User: The target is a bacteriohemerythrin from Planctomycetota, possibly just one domain of it, and the binder is a 72-residue minibinder.

Target sequence: MKKGATMALFHWNDSYSVGIDAMDRQHQCLIELISRLYDAMRQGQGDAEVGKTVRGLARYAQRHFAAEEALMRQIGFPQLTSHQAEHKALTDKVGRMTADLDAGKKVAAVHLATFLKDWLVQHIQQEDRRYGAFICNGEPVHK

Starting binder: MTKKQKSLVRFIDNLIHNAKIYASLIKATEEMPNDGSDEEKREKLKTYKKEYNFDLEMLKDALEELEEELAQ

Predicted structure:
Amino acid sequence: MKKGATMALFHWNDSYSVGIDAMDRQHQCLIELISRLYDAMRQGQGDAEVGKTVRGLARYAQRHFAAEEALMRQIGFPQLTSHQAEHKALTDKVGRMTADLDAGKKVAAVHLATFLKDWLVQHIQQEDRRYGAFICNGEPVHK
Amino acid sequence: MTKKQKSLVRFIDNLIHNAKIYASLIKATEEMPNDGSDEEKREKLKTYKKEYNFDLEMLKDALEELEEELAQ
């Protein structure tokens, strides 16, 4: 039976750590916000409550991406520009869905939540390999 | 604690951490000497206060949810 997996579908996992406390904290917040969107959809919450959750997630994502890009700039991470492009594409997509909700258009919240989960997990795992490794090589971390 | 409760406590802790950062930024910006750019200072304060209030709104919602979880 797969019933129980739904309740713990998207929670923080230590394998998502990038080795930077501030970024891990922000990733944890994003994971919780996506989980709350998923729960709102599953509970059949109305469009107004779902919209509040999507808008909160969108605002937090923009804040997180700005902080992550600032870190990449500070350390001289070579792939900053490509990461900015990925962040902008996601922000634009979420922003359009938020605007659709504000205009009273139907938004497939379940599709958005699943997309955001998959996108974030892949993004974290790629960032964990790339800028985490870069910090170890470019900024010494003894022991 | 359950996984949901642990995740929610972690979320609350992270929101408090963020809110403290914006409170410090507000205080630091209010204490900036005017260098002939009052508009930049006003825009920074507006932005930081907006983000601080955003954290407080999320924190209020998360605390209400935690109270419900603990009552179960």
């Amino acid at each position: 039976m797969k019933k129980g997996a739904t309740m713990a579908l998207f929670h923080w996992n230590d394998s998502y750590s990038v080795g930077i406390d501030a970024m891990d904290r922000q990733h944890q917040c994003l994971i919780e916000l996506i989980s709350r969107l998923y729960d709102a959809m599953r509970q059949g919450q109305g469009d107004a409550e779902v919209g509040k959750t999507v808008r909160g997630l969108a605002r937090y994502a923009q804040r997180h991406f700005a902080a992550e890009e600032a870190l990449m700039r500070q350390i001289g991470f070579p792939q900053l520009t490509s990461h900015q492009a990925e962040h902008k594409a996601l922000t634009d997509k979420v922003g359009r869905m938020t605007a659709d909700l504000d205009a009273g258009k139907k938004v497939a919240a379940v599709h958005l939540a699943t997309f955001l989960k998959d996108w974030l997990v892949q993004h974290i795992q790629q960032e964990d390999r790339r800028y985490g490794a870069f910090i170890c090589n470019g900024e010494p971390v003894h022991k | 604690m359950t996984k949901k409760q642990k995740s929610l406590v972690r979320f609350i802790d992270n929101l408090i951490h963020n809110a403290k950062i914006y409170a410090s930024l507000i205080k630091a910006t209010e204490e900036m000497p005017n260098d002939g750019s009052d508009e930049e200072k006003r825009e920074k304060l507006k932005t930081y206060k907006k983000e601080y209030n955003f954290d407080l709104e999320m924190l209020k919602d998360a605390l209400e949810e935690l109270e419900e979880e603990l009552a179960q």

Where is the site?

Advisor: It is a helical surface that includes the target's R25, Q26, C29, E32, L33, R36, R59, Y60 and R63, and both binder helices lie against it. All structures and changes in binding here are computed, not measured. Each step is compared with the parent, the best design so far.

User: Would L25→R hurt how this binder sticks to the target?

Advisor: No, it's predicted to help, actually, and it becomes the parent. Neither side chain at this first-helix position makes steady contact with the target. The binder's F54 newly rests against the target's R63, so any benefit may be indirect.

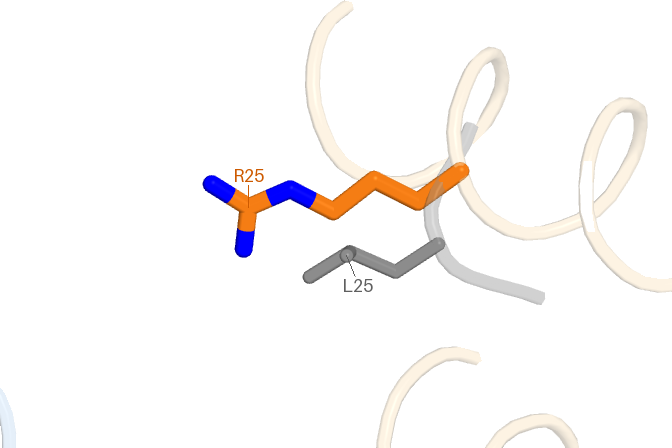
L25→R, with the old side chain gray and the new one orange; target residues, blue in close-ups, are too distant to appear. Throughout, dashed lines are the polar contacts of just the one model drawn; some don't hold up in repeat predictions, and the text doesn't count them.

User: After N14→D, how well does this binder bind?

Advisor: Probably far less well, so the parent stays. On the first helix, N14 hydrogen-bonds to the target's Q28 and R25, including the R25 backbone, and lies against C29. With aspartate, the binder has no reliable placement. Aspartate is similar in size but cannot donate a side-chain hydrogen bond, which may matter here.

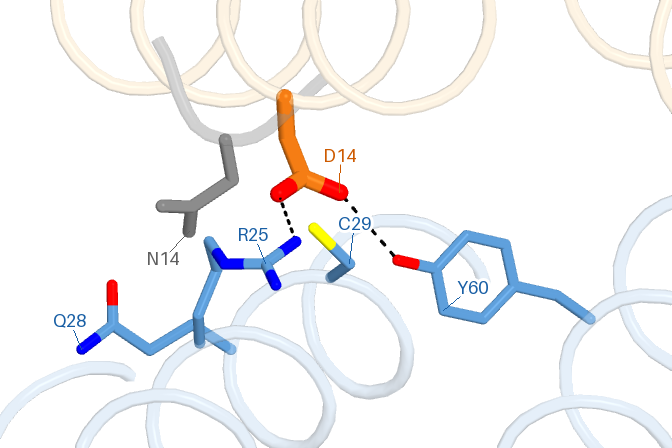
N14→D beside the target's R25, Q28, C29 and Y60.

User: Briefly: K4→H/N14→W/D61→W and binding?

Advisor: Predicted to impair it severely, so all are dropped. K4 only grazes the target's D39 and Q43, while D61 on the second helix forms a salt bridge with its K52. The variant cannot be placed with confidence. Tryptophan may crowd N14's polar niche, but the three effects can't be separated.

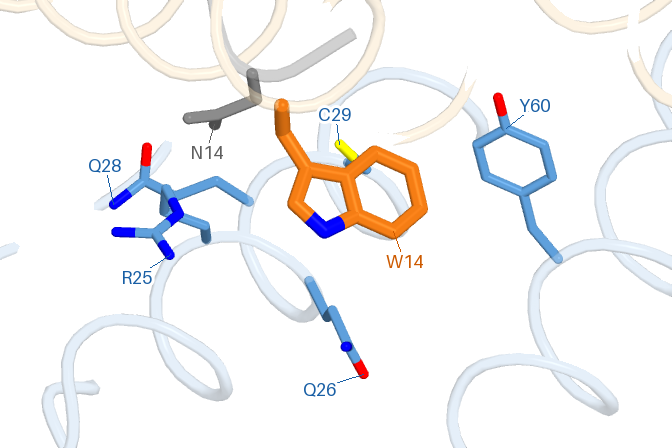
N14→W among the target's R25, Q26, Q28, C29 and Y60.

User: Would N18→L hurt binding?

Advisor: Yes, it's predicted to hurt badly, and the parent stays. N18, a turn beyond N14, brushes the target's Y60 and R63. Leucine packs against Y60, but the binder's K50 loses its backbone hydrogen bond to R59, and F54 leaves R63. Leucine's shape may disturb how the second helix sits.

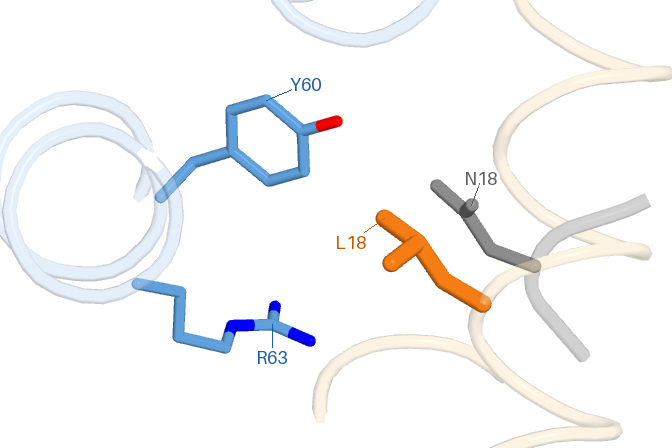
N18→L near the target's Y60 and R63.

User: How well does it bind after Y22→Q/E51→K?

Advisor: Probably much less well, so neither is kept. Y22 on the first helix leans on the target's R63, which E51 on the second holds through a salt bridge and a backbone hydrogen bond. No dependable arrangement emerges for the variant. Lysine may repel that arginine, though losing the tyrosine could also matter.

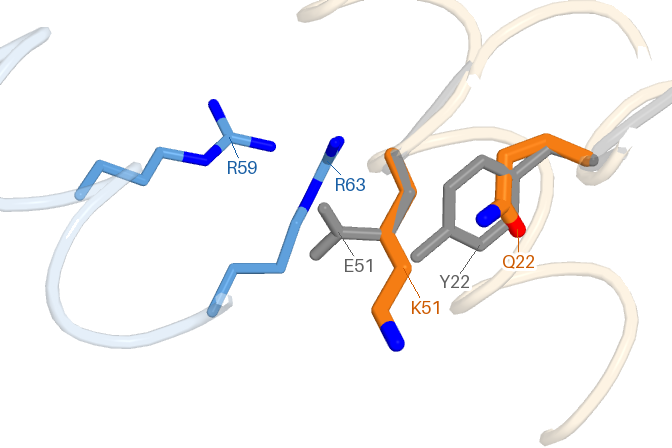
Y22→Q/E51→K laid onto the parent's pose, by the target's R59 and R63.

User: Briefly: K50→Q/E51→H?

Advisor: Expected to impair binding greatly, so both are discarded. K50's backbone bond to the target's R59 goes, and glutamine only skims R63. Histidine rests on A67 in place of E51's bonds to R63. The binder shifts, with its K3 and R10 gaining salt bridges to D39 and E32, and its N14 losing the target's R25 backbone.

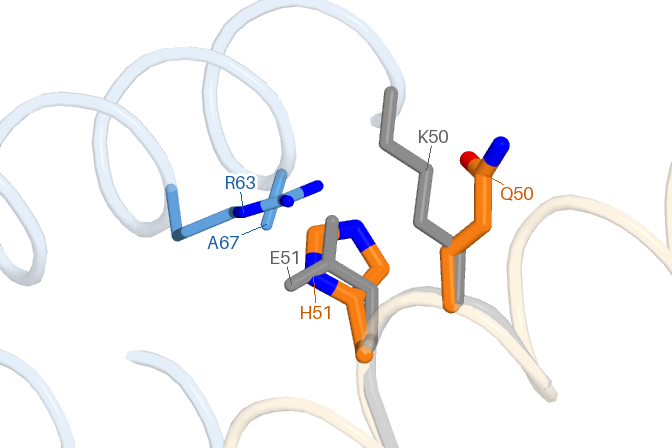
K50→Q/E51→H by the target's R63 and A67, with the old binder laid onto the new pose.

User: Would K50→M alone hurt?

Advisor: Yes, the predicted loss is large, and K50 stays. Methionine makes no lasting contact, the bond to the target's R59 disappears, and the binder shifts similarly. Since that bond uses the backbone, lysine may help by positioning the helix.

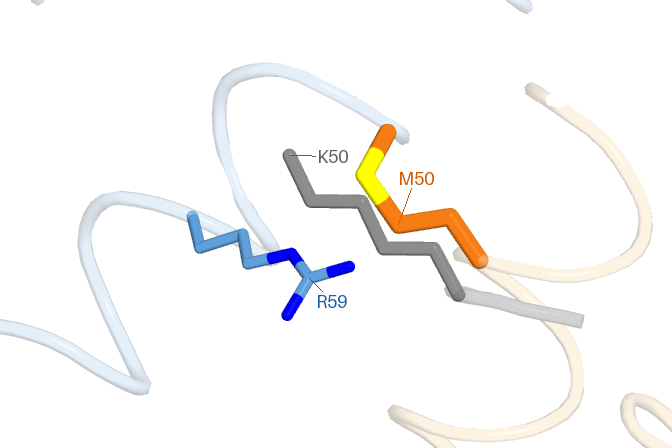
K50→M near the target's R59.

User: After N14→T, how well does it bind?

Advisor: Probably far worse, so N14 remains. Its bonds to the target's R25 and Q28 give way to an uncertain placement. Threonine can donate a hydrogen bond, so alongside aspartate and tryptophan, this suggests the site needs both the amide's reach and its bonding pattern.

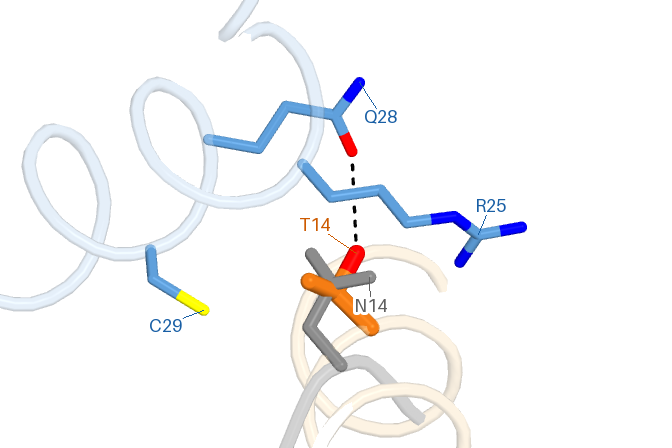
N14→T beside the target's R25, Q28 and C29.

User: Briefly: E51→Q and binding?

Advisor: Predicted to improve it, giving a new parent. Glutamine gives up the salt bridge but keeps the backbone bond to the target's R63, hydrogen-bonds to that residue's side chain and backbone, and touches A67. An amide both donates and accepts, which may suit this spot. The binder shifts as it does with K50→Q/E51→H, so the shift alone explains neither outcome.

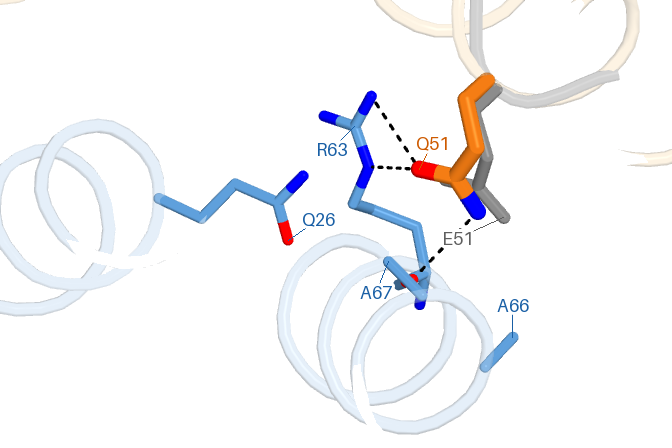
E51→Q with the target's Q26, R63, A66 and A67, the old binder laid onto the new pose.

User: Would L15→E/R25→Y/T47→L hurt?

Advisor: No, it should help by prediction, and all three carry forward. L15 hardly reaches the target's C29 and Y60, whereas glutamate lies against both, hydrogen-bonds to Y60 and forms a salt bridge with R63. The binder's R25, by now bonded to the target's H142, becomes a tyrosine that grazes A22. L47 on the second helix fits more closely against A70. Glutamate looks well matched, but its share of the gain is unknown.

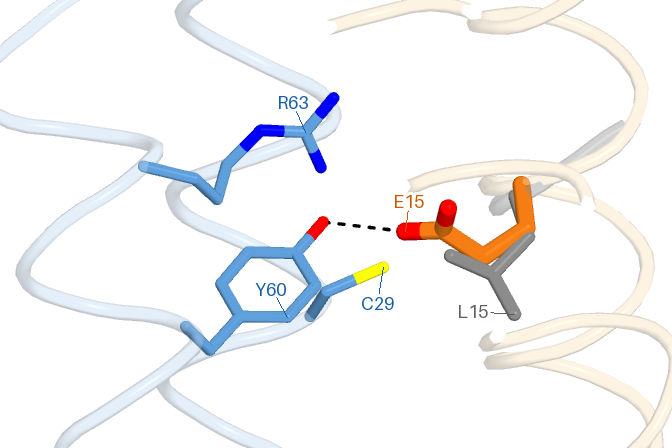
L15→E with the target's C29, Y60 and R63.

User: How does binding fare after D55→Y?

Advisor: Probably much worse, so D55 is retained. On the second helix it forms a salt bridge with the target's R63, and tyrosine leaves the binder without a convincing position. Lost charge or added bulk could be responsible.

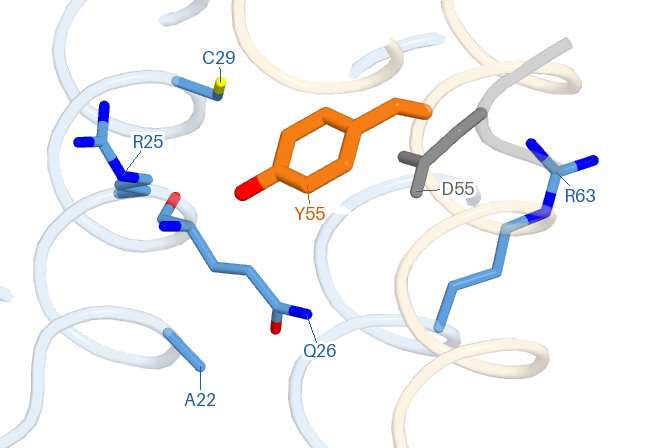
D55→Y with the target's A22, R25, Q26, C29 and R63.

User: Briefly: N18→I/L47→T?

Advisor: Predicted to improve binding, so this becomes the parent. Where N18 has only glancing contacts, isoleucine packs against the target's R25 and Q26. The restored T47 loosens from A70, E15 loses its salt bridge with R63, and the binder's K50 now sits near that like charge. Isoleucine's branching may fit better than leucine's, but the parent differs and two mutations come together.

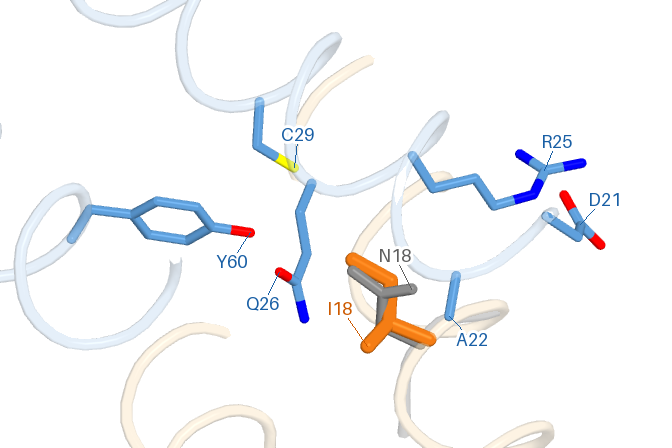
N18→I among the target's D21, A22, R25, Q26, C29 and Y60.

User: Would E15→H/E65→H hurt?

Advisor: Yes, a large drop is predicted, and neither is kept. H15 still lies against the target's C29 and Y60 but lacks the hydrogen bond to Y60. Late in the second helix, E65's salt bridge with R36 vanishes, and the binder's Q51 also loses a bond to R63. Either acid could be the important one.

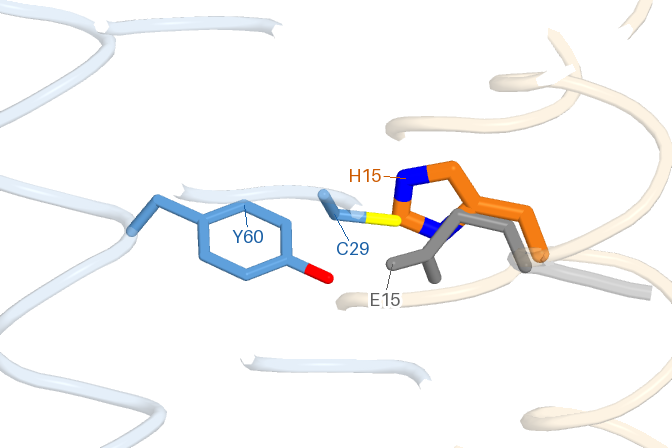
E15→H against the target's C29 and Y60.

User: After Y48→R, how well does it bind?

Advisor: Probably far less well, so Y48 stays. This second-helix tyrosine hydrogen-bonds to the target's Q74, and with arginine the placement is unresolved. The ring may hold its hydroxyl in a way a flexible, charged chain cannot mimic.

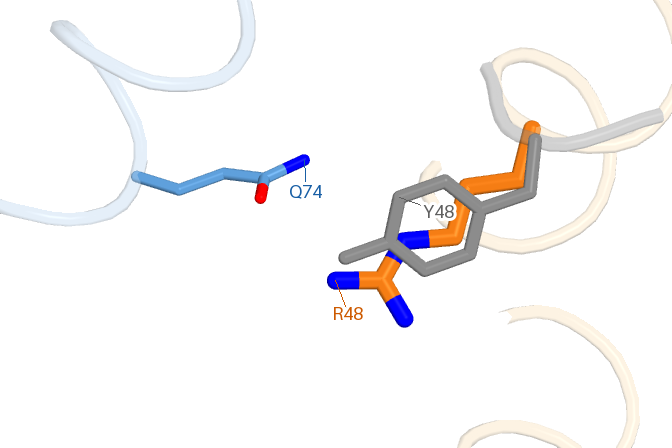
Y48→R laid onto the parent's pose, near the target's Q74.

User: Briefly: K3→E/E15→N/Q51→A?

Advisor: Predicted to impair binding, so the parent holds. Near the binder's N-terminus, K3's salt bridge with the target's D39 is lost. The shorter N15 scarcely reaches C29 and Y60, and alanine drops Q51's hold on R63. Each loss may contribute.

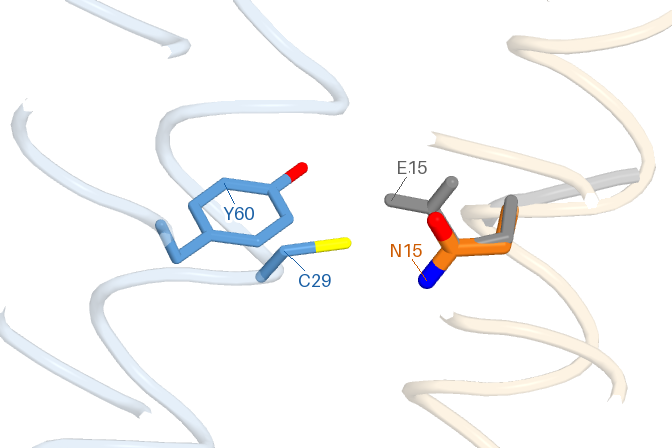
E15→N near the target's C29 and Y60.

User: Would F11→K/E15→V/K50→E hurt?

Advisor: Yes, it's predicted to hurt greatly, and all are dropped. On the first helix, F11 nestles against the target's C29, L33 and Y60, while lysine instead puts positive charge near R36. V15 and E50 make no stable contact. The binder shifts, losing its K3 link to D39 and its S7 bond to E32. Leaving the hydrophobic patch uncovered is one plausible cause.

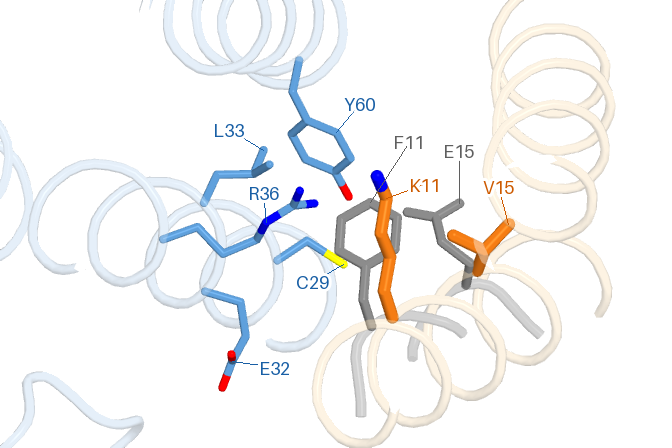
F11→K/E15→V with the target's C29, E32, L33, R36 and Y60.

User: How well does it bind after D13→E/E15→K?

Advisor: Probably much less well, so the parent is unchanged. D13 only brushes the target's R25, and E13 loses that touch. K15 keeps glutamate's contacts with C29 and Y60, but the binder's F11 leaves Y60, N14 leaves Q28, and Q51 loses its bond to R63. Positive charge may be unwelcome near the target's arginines, though it isn't tested alone.

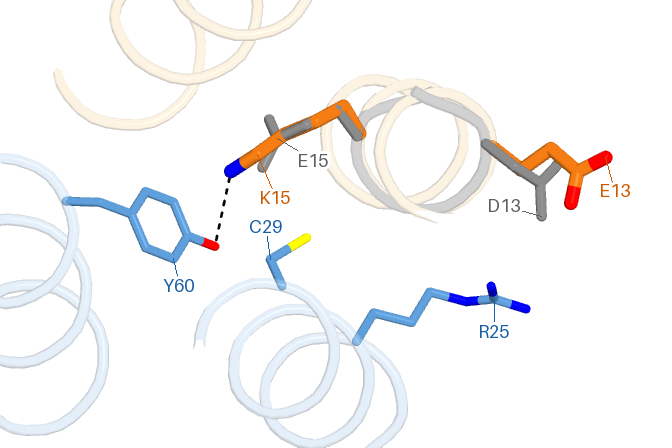
D13→E/E15→K with the target's R25, C29 and Y60.

User: Briefly: E15→K/I21→V/E65→V?

Advisor: Predicted to impair binding sharply, so none is kept. Besides reversing E15's charge, this shortens the first-helix I21, which rests on the target's D21 and A22, and removes the acid paired with R36. The variant has no trustworthy placement, so the contacts can't single out a cause.

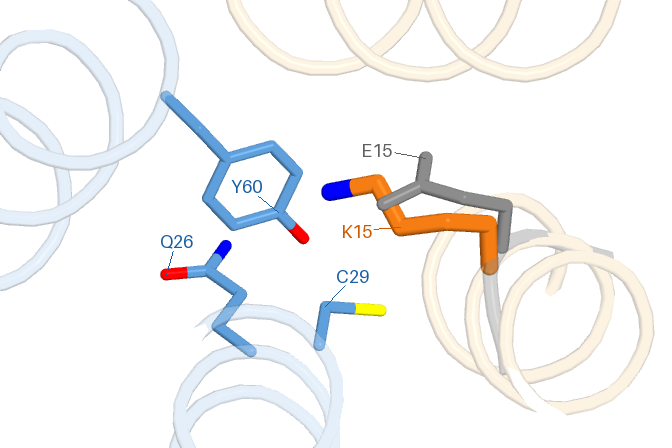
E15→K laid onto the parent's pose, by the target's Q26, C29 and Y60.

User: Which design is best overall?

Advisor: It is the parent from the N18→I/L47→T step, which differs from the start by L15→E/N18→I/L25→Y/E51→Q. It is predicted to bind far better, with a confidently modelled interface.

Final binder: MTKKQKSLVRFIDNEIHIAKIYASYIKATEEMPNDGSDEEKREKLKTYKKQYNFDLEMLKDALEELEEELAQ

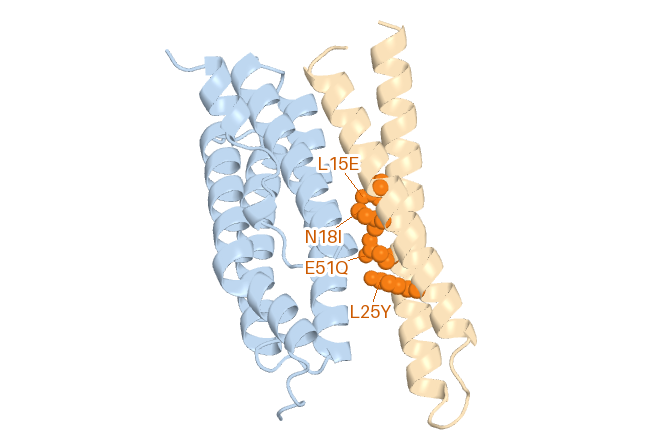
The final complex, with the target pale blue, the binder pale orange and side chains changed from the start as orange spheres.

User: What does this target want from a binder?

Advisor: The predictions favor a hydrophobic center with precisely placed polar groups around it. The binder's F11, F54 and M58 gather around the target's Y60, with F11 also covering C29 and L33. Single mutations support an amide at binder position 14, facing the target's R25 and Q28, and another at 51, facing R63. They also support keeping Y48, K50 and D55, although the final contacts don't explain the last two.

With less certainty, since the mutations come in groups, the predictions favor glutamate at 15 for the target's Y60 and isoleucine at 18 against its R25 and Q26. The binder's K3, R10, E57 and E65 pair with the opposite charges of D39, E32, R59 and R36.

They argue against replacing N14, putting leucine at 18 or tyrosine at 55, and, more tentatively, placing lysine at 11, 15 or 51, near this site's arginines.